# Mutations in a minibinder against a UPF0033 domain

The target sequence, from a Synechococcales UPF0033 domain-containing protein: MAVDKGVDEKVDGPESQRQVDPEASVDLRGTPCPVNFIRSRLKLETIAPGAWLQVDLDGGEPERMVSEGLRSEGHWVESSPLQNPISAAEAPAAVRLLIRRDGA

The starting design, a 90-residue minibinder: GEFFPADPEGVTIDLRRRTAVYVDDDGNRVFMTLKRQKRAETSTVYVAEGYYENSTEPLWYVLAVNRRDRVTAIFGFKREADAYEVFRQL

A model of the two together, with the target as the first chain:
Amino acid sequence: MAVDKGVDEKVDGPESQRQVDPEASVDLRGTPCPVNFIRSRLKLETIAPGAWLQVDLDGGEPERMVSEGLRSEGHWVESSPLQNPISAAEAPAAVRLLIRRDGA
Amino acid sequence: GEFFPADPEGVTIDLRRRTAVYVDDDGNRVFMTLKRQKRAETSTVYVAEGYYENSTEPLWYVLAVNRRDRVTAIFGFKREADAYEVFRQL
């Protein structure tokens, strides 16, 4: 009896919503660009290659800058809204990035 | 504040002389003097003042240097105040 909530997964994307145990985390909500990117980049150096970093950020430009910056350096980044976002209209107020250190 | 990331593999650092040289993607050199430093978890972070060869206009940098004395990150800024503000928050 799976109550796995077809809600959050819509049936098809099985592996795209993994639960990981991040080796480090940092809350950068309220932190302006580019400090949010720089702190994320430096925190990523404290974990082993292949491990995950969790970063909480404001939505919008902070999410874009940090995600794009870290992806461009070869890291894997998954973004999801922190709270109940759904309305989808614009960027959620806050997001959680799960970043796998790759390409180090 | 306006900033730009740069490729740390283009940086050679001399901690004894407190200098560094960054070679950009076009092969141009920036000569840097290290000004301030602080410890972070696994690295030391520096603020540096740098000049392109033949330029008198400074640019400002924040460098991260690991325990093996290798530069692992470099961020450039046009304004001294922006570099120091970032440095303060790290």

The site is mostly helical. The target's Pro34, Val35, Phe37, Ile38, Leu42 and Met65 form a hydrophobic patch, bordered by Arg39, Arg41, Lys43, Glu45 and Thr46. The starting binder covers the patch with Phe3, Phe75, Val86, Gln89 and Leu90, while its Glu41 and Thr72 reach the polar border.

All structures are predicted, and the changes in binding come from a computer model's assessment of them, not from measurement. Each mutant is built on the template, the best design so far, and compared with it.

## The N-terminal loop and the polar border

With proline 5 changed to aspartate, the binder is predicted to bind more weakly. Pro5 only grazes the target's Phe37, whereas Asp5 sits near the target's Glu73, where the like charges probably repel. Binder Thr72 also loses its hydrogen bond to target Glu45. The template stays.

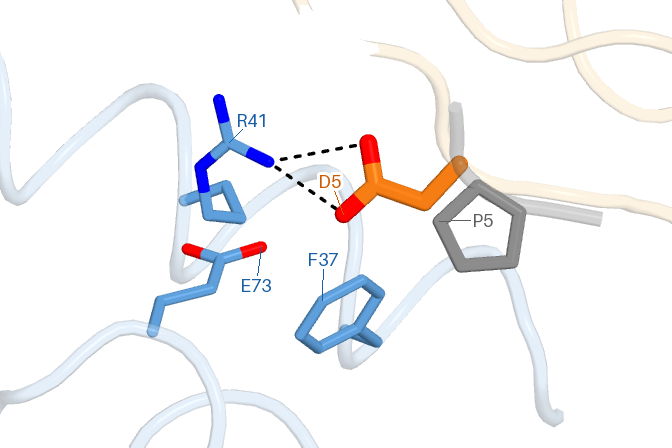
Proline 5 to aspartate, with the old side chain gray, the new one orange, and target Phe37, Arg41 and Glu73 blue. In every panel, a dashed line is a polar contact in that particular model; the description keeps to bonds found in a majority of the models.

The next mutant combines tyrosine 51 to phenylalanine with threonine 72 to arginine. It is predicted to bind more tightly and becomes the template. Position 51 makes no lasting target contact with either side chain. Strand residue 72 keeps its backbone hydrogen bond to target Arg41 and trades a hydrogen bond with target Glu45 for packing and a salt bridge. That pairing plausibly outweighs the nearby positive charge of Arg41, although neither mutation is tested alone.

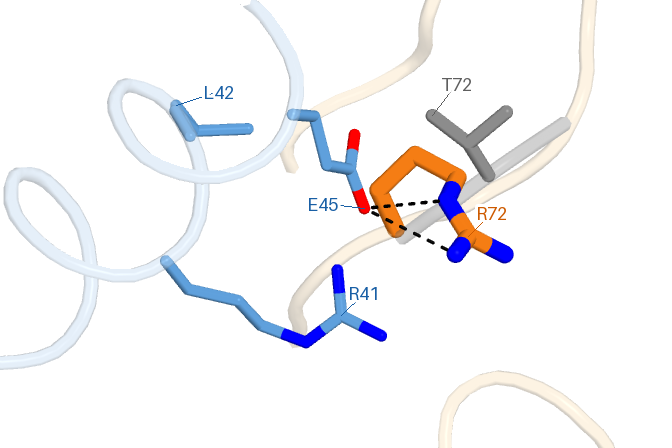
Threonine 72 to arginine, beside target Arg41, Leu42 and Glu45.

Glutamate 41 to arginine is predicted to bind far more weakly and is dropped. The binder's loop glutamate forms a salt bridge with target Lys43; arginine carries the same charge as that lysine and finds no stable partner.

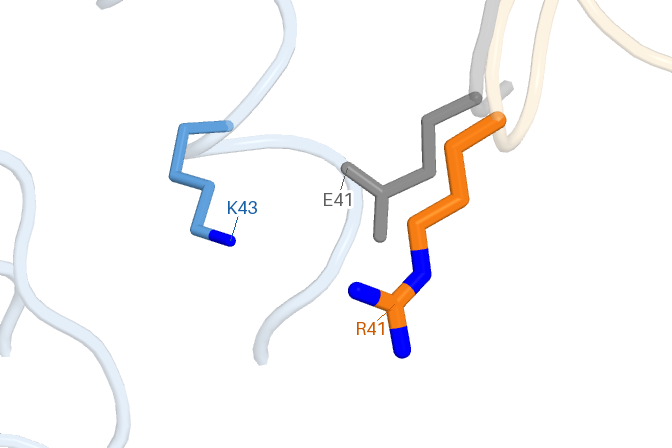
Glutamate 41 to arginine, with target Lys43.

## The strands flanking the binder's Glu41 loop

Serine 43 to valine gives tighter predicted binding and is carried forward. Serine merely brushes target Leu42, while valine packs against it. A branched, nonpolar side chain should suit both the strand and this neighbour.

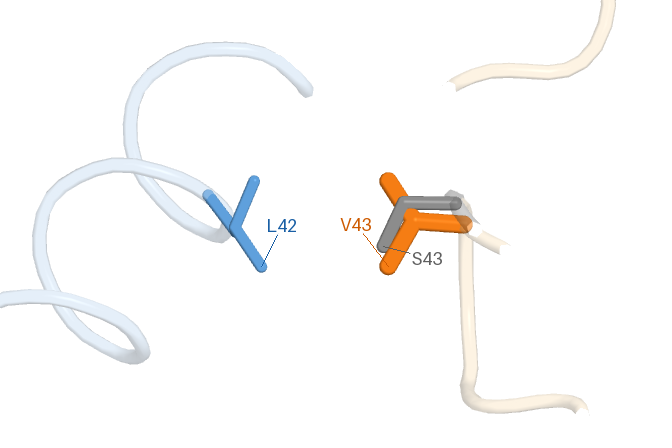
Serine 43 to valine, next to target Leu42.

The alanine 40 to valine mutant is predicted to bind more tightly, making it the new template. Neither residue holds a contact with the target, so any effect is presumably indirect. Binder Glu41 now packs against target Lys43 and Thr46, and binder Phe3 against target Phe37, but other packing goes, including that of Val43 on target Leu42.

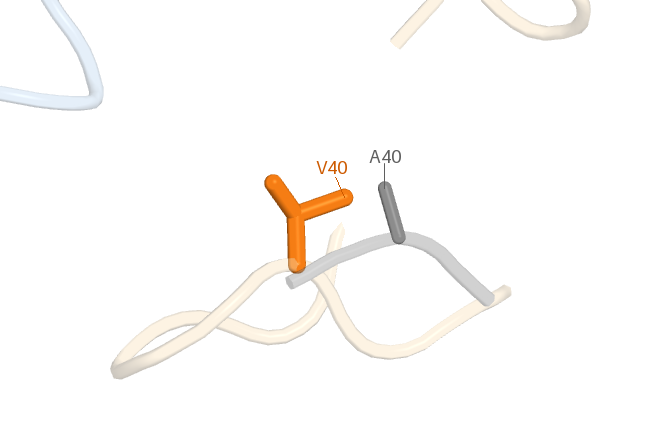
Alanine 40 to valine, with no target residue close enough to draw.

## Opposite the target's Lys43 and Glu45

Together, glutamate 41 to serine and alanine 64 to methionine weaken predicted binding sharply, and neither is kept. Met64 reaches from its strand to target Ile38 and Leu42, but Ser41 gives up the salt bridge to target Lys43. The lost bridge is a reasonable suspect, though the two effects cannot be separated.

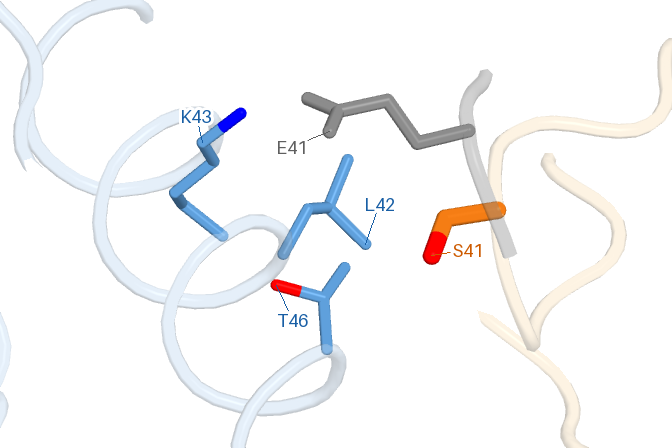
Glutamate 41 to serine, with target Leu42, Lys43 and Thr46.

Changing arginine 72 to histidine yields a mutant predicted to bind much more weakly. In this template, Arg72 both pairs with target Glu45 and hydrogen-bonds to the backbone of target Ala104. Histidine, shorter and mostly neutral, lies against target Arg41 and Glu45 but makes neither bond. Reach and charge seem to matter, and arginine stays.

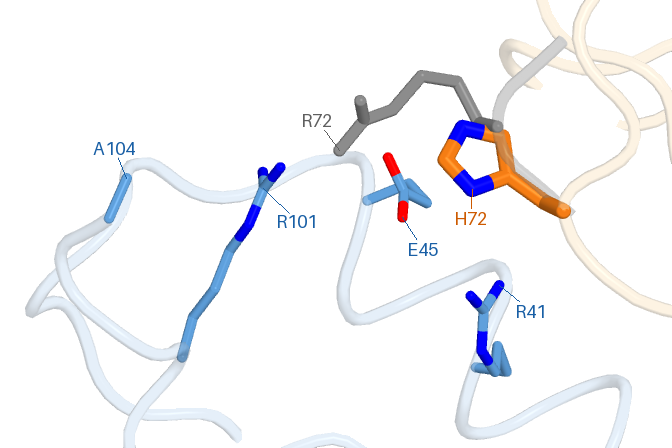
Arginine 72 to histidine, among target Arg41, Glu45, Arg101 and Ala104.

For glutamate 41 to proline, the prediction is weaker binding, so the template stands. The contacts with target Lys43 and Thr46 disappear and the binder shifts on the target, perhaps because proline also constrains the loop.

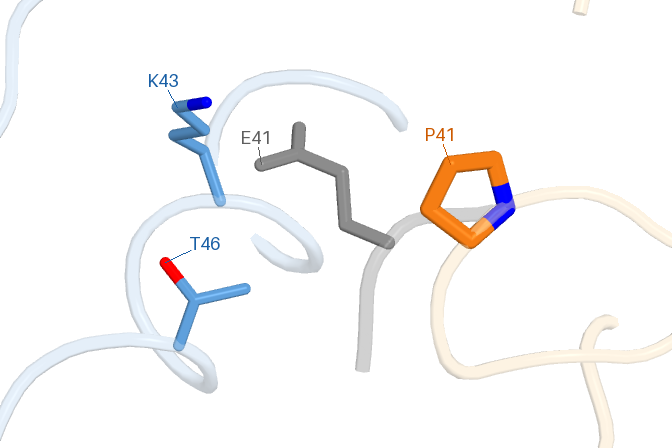
Glutamate 41 to proline, with target Lys43 and Thr46.

Glutamate 41 to lysine is predicted to bind far more weakly and is set aside. Like arginine, lysine replaces the salt bridge with no lasting contact, suggesting that target Lys43 repels a positive charge here.

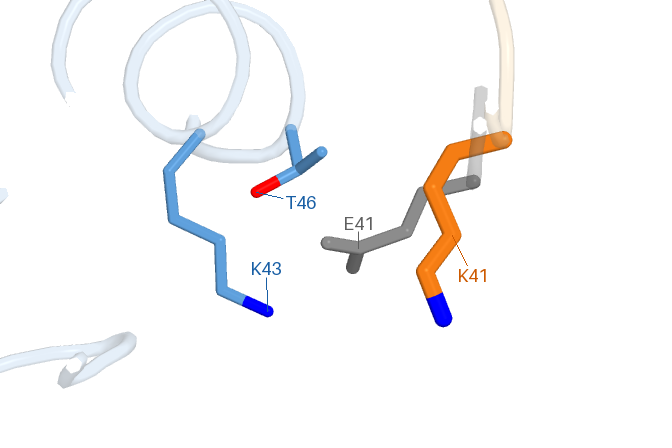
Glutamate 41 to lysine, near target Lys43 and Thr46.

## Between the hydrophobic patch and its border

Mutating phenylalanine 77 to valine greatly weakens predicted binding, and the template is unchanged. The ring only skims target Pro34 and Ile38, and valine falls out of contact. That alone hardly explains so large an effect. The ring may support the surrounding interface, since binder Arg72 also loses its bond to target Ala104.

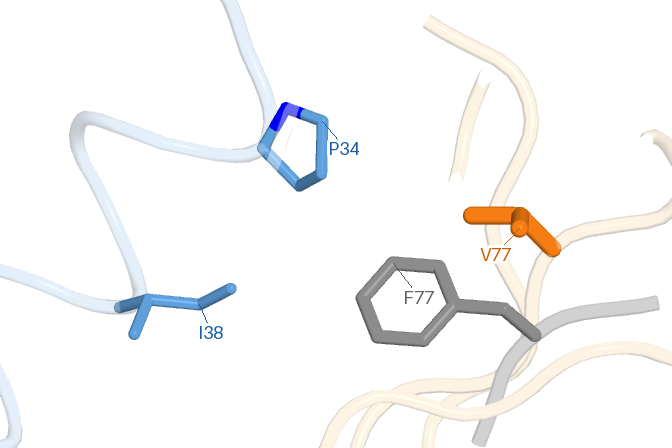
Phenylalanine 77 to valine, with target Pro34 and Ile38.

A mutant carrying glutamate 41 to tryptophan and arginine 72 to tyrosine is predicted to bind much more weakly and is discarded. Trp41 rests on target Arg39, Leu42 and Lys43, while Tyr72 packs and hydrogen-bonds around target Arg41 and Glu45. Both positions lose their salt bridges, and aromatic packing apparently fails to compensate, though each mutation's share is unknown.

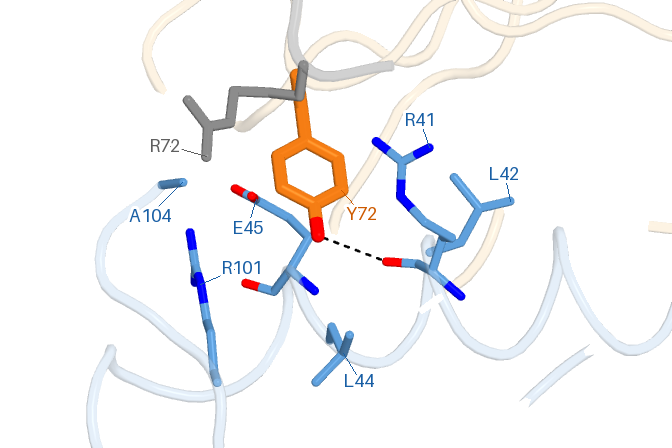
Arginine 72 to tyrosine, with target Arg41, Leu42, Glu45, Arg101 and Ala104.

Phenylalanine 77 to tryptophan leaves predicted binding about the same, so phenylalanine remains. The larger ring packs more fully on target Ile38 without evident benefit. Taken with valine, this suggests the position needs bulk that either aromatic supplies.

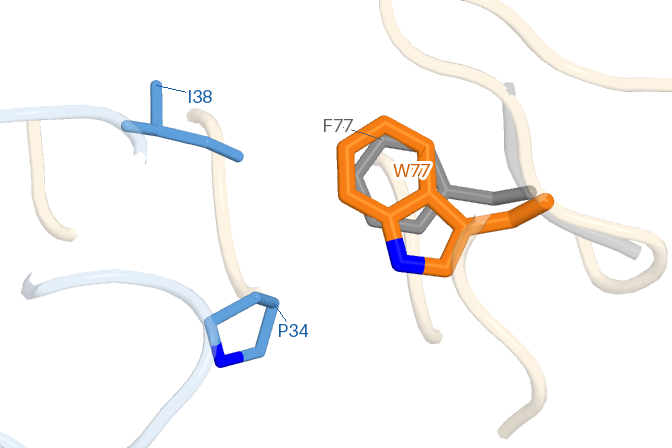
Phenylalanine 77 to tryptophan, beside target Pro34 and Ile38.

Shortening glutamate 41 to aspartate makes little difference to predicted binding, and the template holds. Aspartate still pairs with target Lys43 and touches Thr46, so either acid appears long enough.

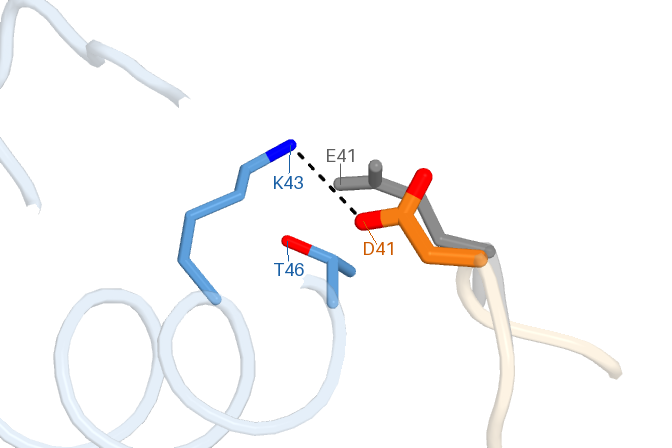
Glutamate 41 to aspartate, with target Lys43 and Thr46.

Glutamate 41 to tyrosine is predicted to bind about as tightly as the template, which it does not replace. The salt bridge goes, but tyrosine hydrogen-bonds to target Arg39 and lies across Leu42, Lys43 and Thr46. These contacts seem to make up the loss, so a negative charge is not essential.

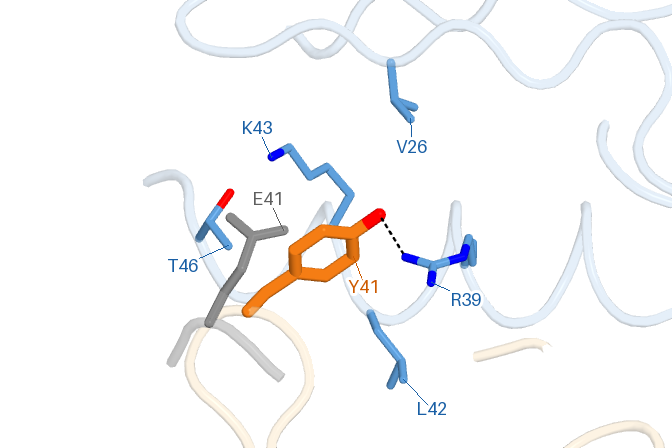
Glutamate 41 to tyrosine, among target Arg39, Leu42, Lys43 and Thr46.

## Over the target's Ile38 and Leu42

With valine 45 mutated to methionine, the binder is predicted to bind more weakly, and valine is retained. Methionine packs against target Leu42, which valine scarcely reaches, but binder Thr42 and Val43 come away from target Thr46 and Glu45. The longer side chain may displace its neighbours.

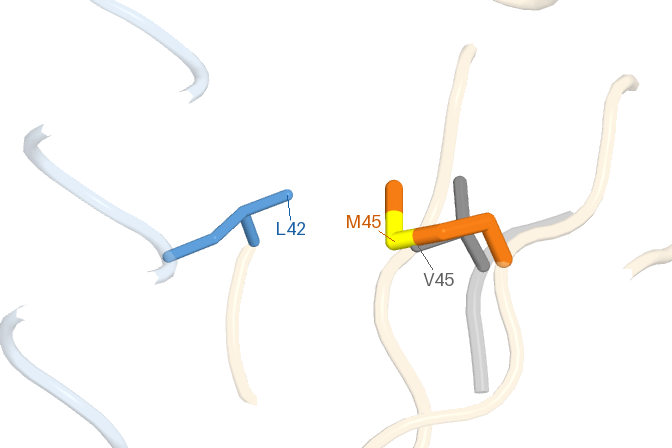
Valine 45 to methionine, next to target Leu42.

Valine 86 to leucine weakens predicted binding and is not kept. From the binder's helix, valine lightly touches target Pro34, Val35 and Ile38. Leucine settles on Ile38, but binder Arg72 loses target Ala104 and binder Ala73 loses target Arg41, as though the added bulk disturbs the fit.

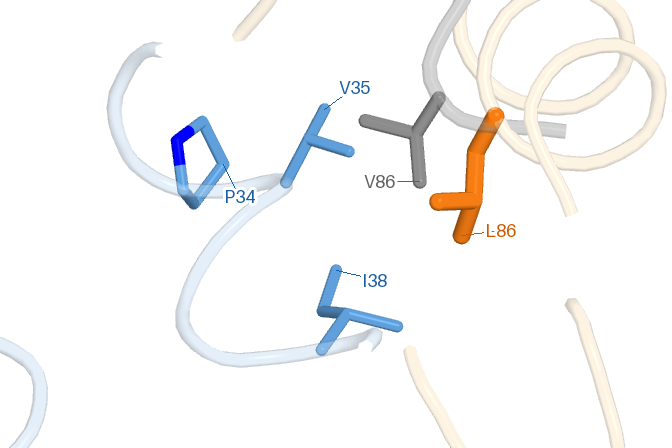
Valine 86 to leucine, with target Pro34, Val35 and Ile38.

The leucine 90 to aspartate mutant is predicted to bind far more weakly, leaving the template in place. The terminal leucine covers target Ile38 and Leu42. Aspartate instead forms a salt bridge with target Arg39, and the binder moves. The new charge pair seems a poor exchange for that hydrophobic packing.

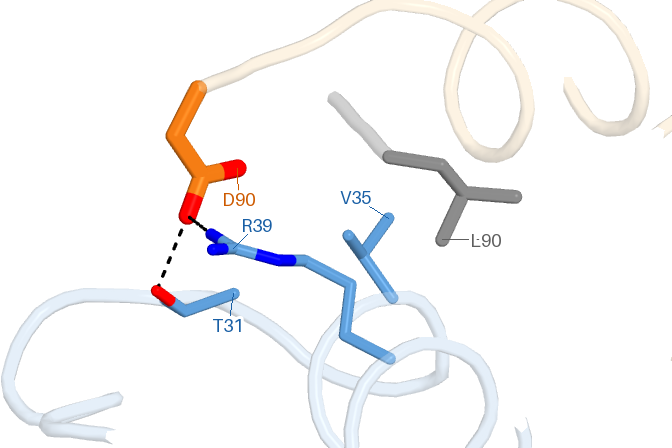
Leucine 90 to aspartate, with the old binder laid onto the new pose, near target Thr31, Val35 and Arg39.

Pairing phenylalanine 3 to leucine with valine 86 to phenylalanine gives much weaker predicted binding, and both are dropped. Leu3 keeps target Pro34 and picks up Ile38 but leaves Phe37 and Met65, while Phe86 presses on target Val35 and Ile38. The missing ring at 3, the extra bulk at 86, or both could be responsible.

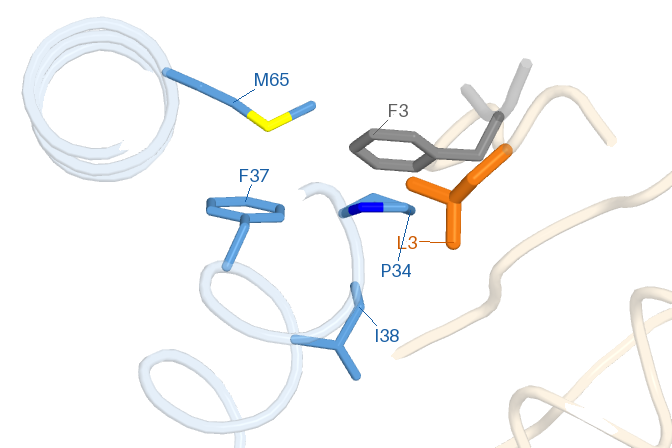
Phenylalanine 3 to leucine, with target Pro34, Phe37, Ile38 and Met65.

## The whole interface

The best design carries alanine 40 to valine, serine 43 to valine, tyrosine 51 to phenylalanine and threonine 72 to arginine. It is predicted to bind far more tightly than the start, with a confidently modelled interface.

Its sequence: GEFFPADPEGVTIDLRRRTAVYVDDDGNRVFMTLKRQKRVETVTVYVAEGFYENSTEPLWYVLAVNRRDRVRAIFGFKREADAYEVFRQL

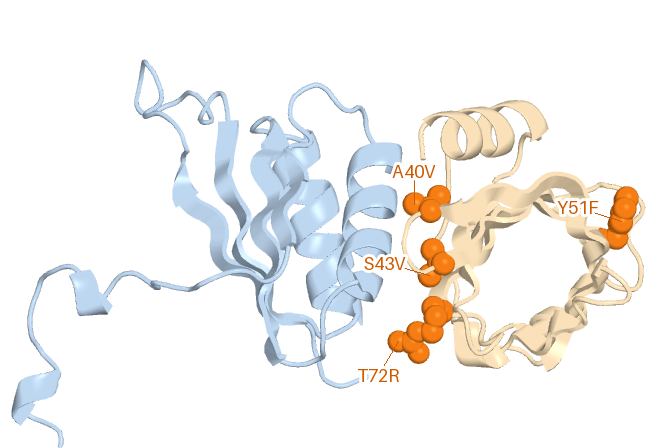
The final complex, target pale blue and binder pale orange, with side chains that differ from the start as orange spheres.

The predictions favor a hydrophobic centre, with binder Phe3, Phe75 and Leu90 covering the target's Pro34, Phe37, Ile38, Leu42 and Met65. At the border, they favor arginine at binder position 72, facing target Glu45, and an acid or tyrosine at binder position 41, facing target Lys43. Valines at 40 and 43 and an aromatic ring at 77 appear to support this surface of the binder.

They argue against a positive charge or proline at 41, histidine at 72, aspartate at 5 or 90, and a small side chain at 77. At 45 and 86 they favor keeping valine, since the larger side chains tried there gain local packing while contacts elsewhere are lost.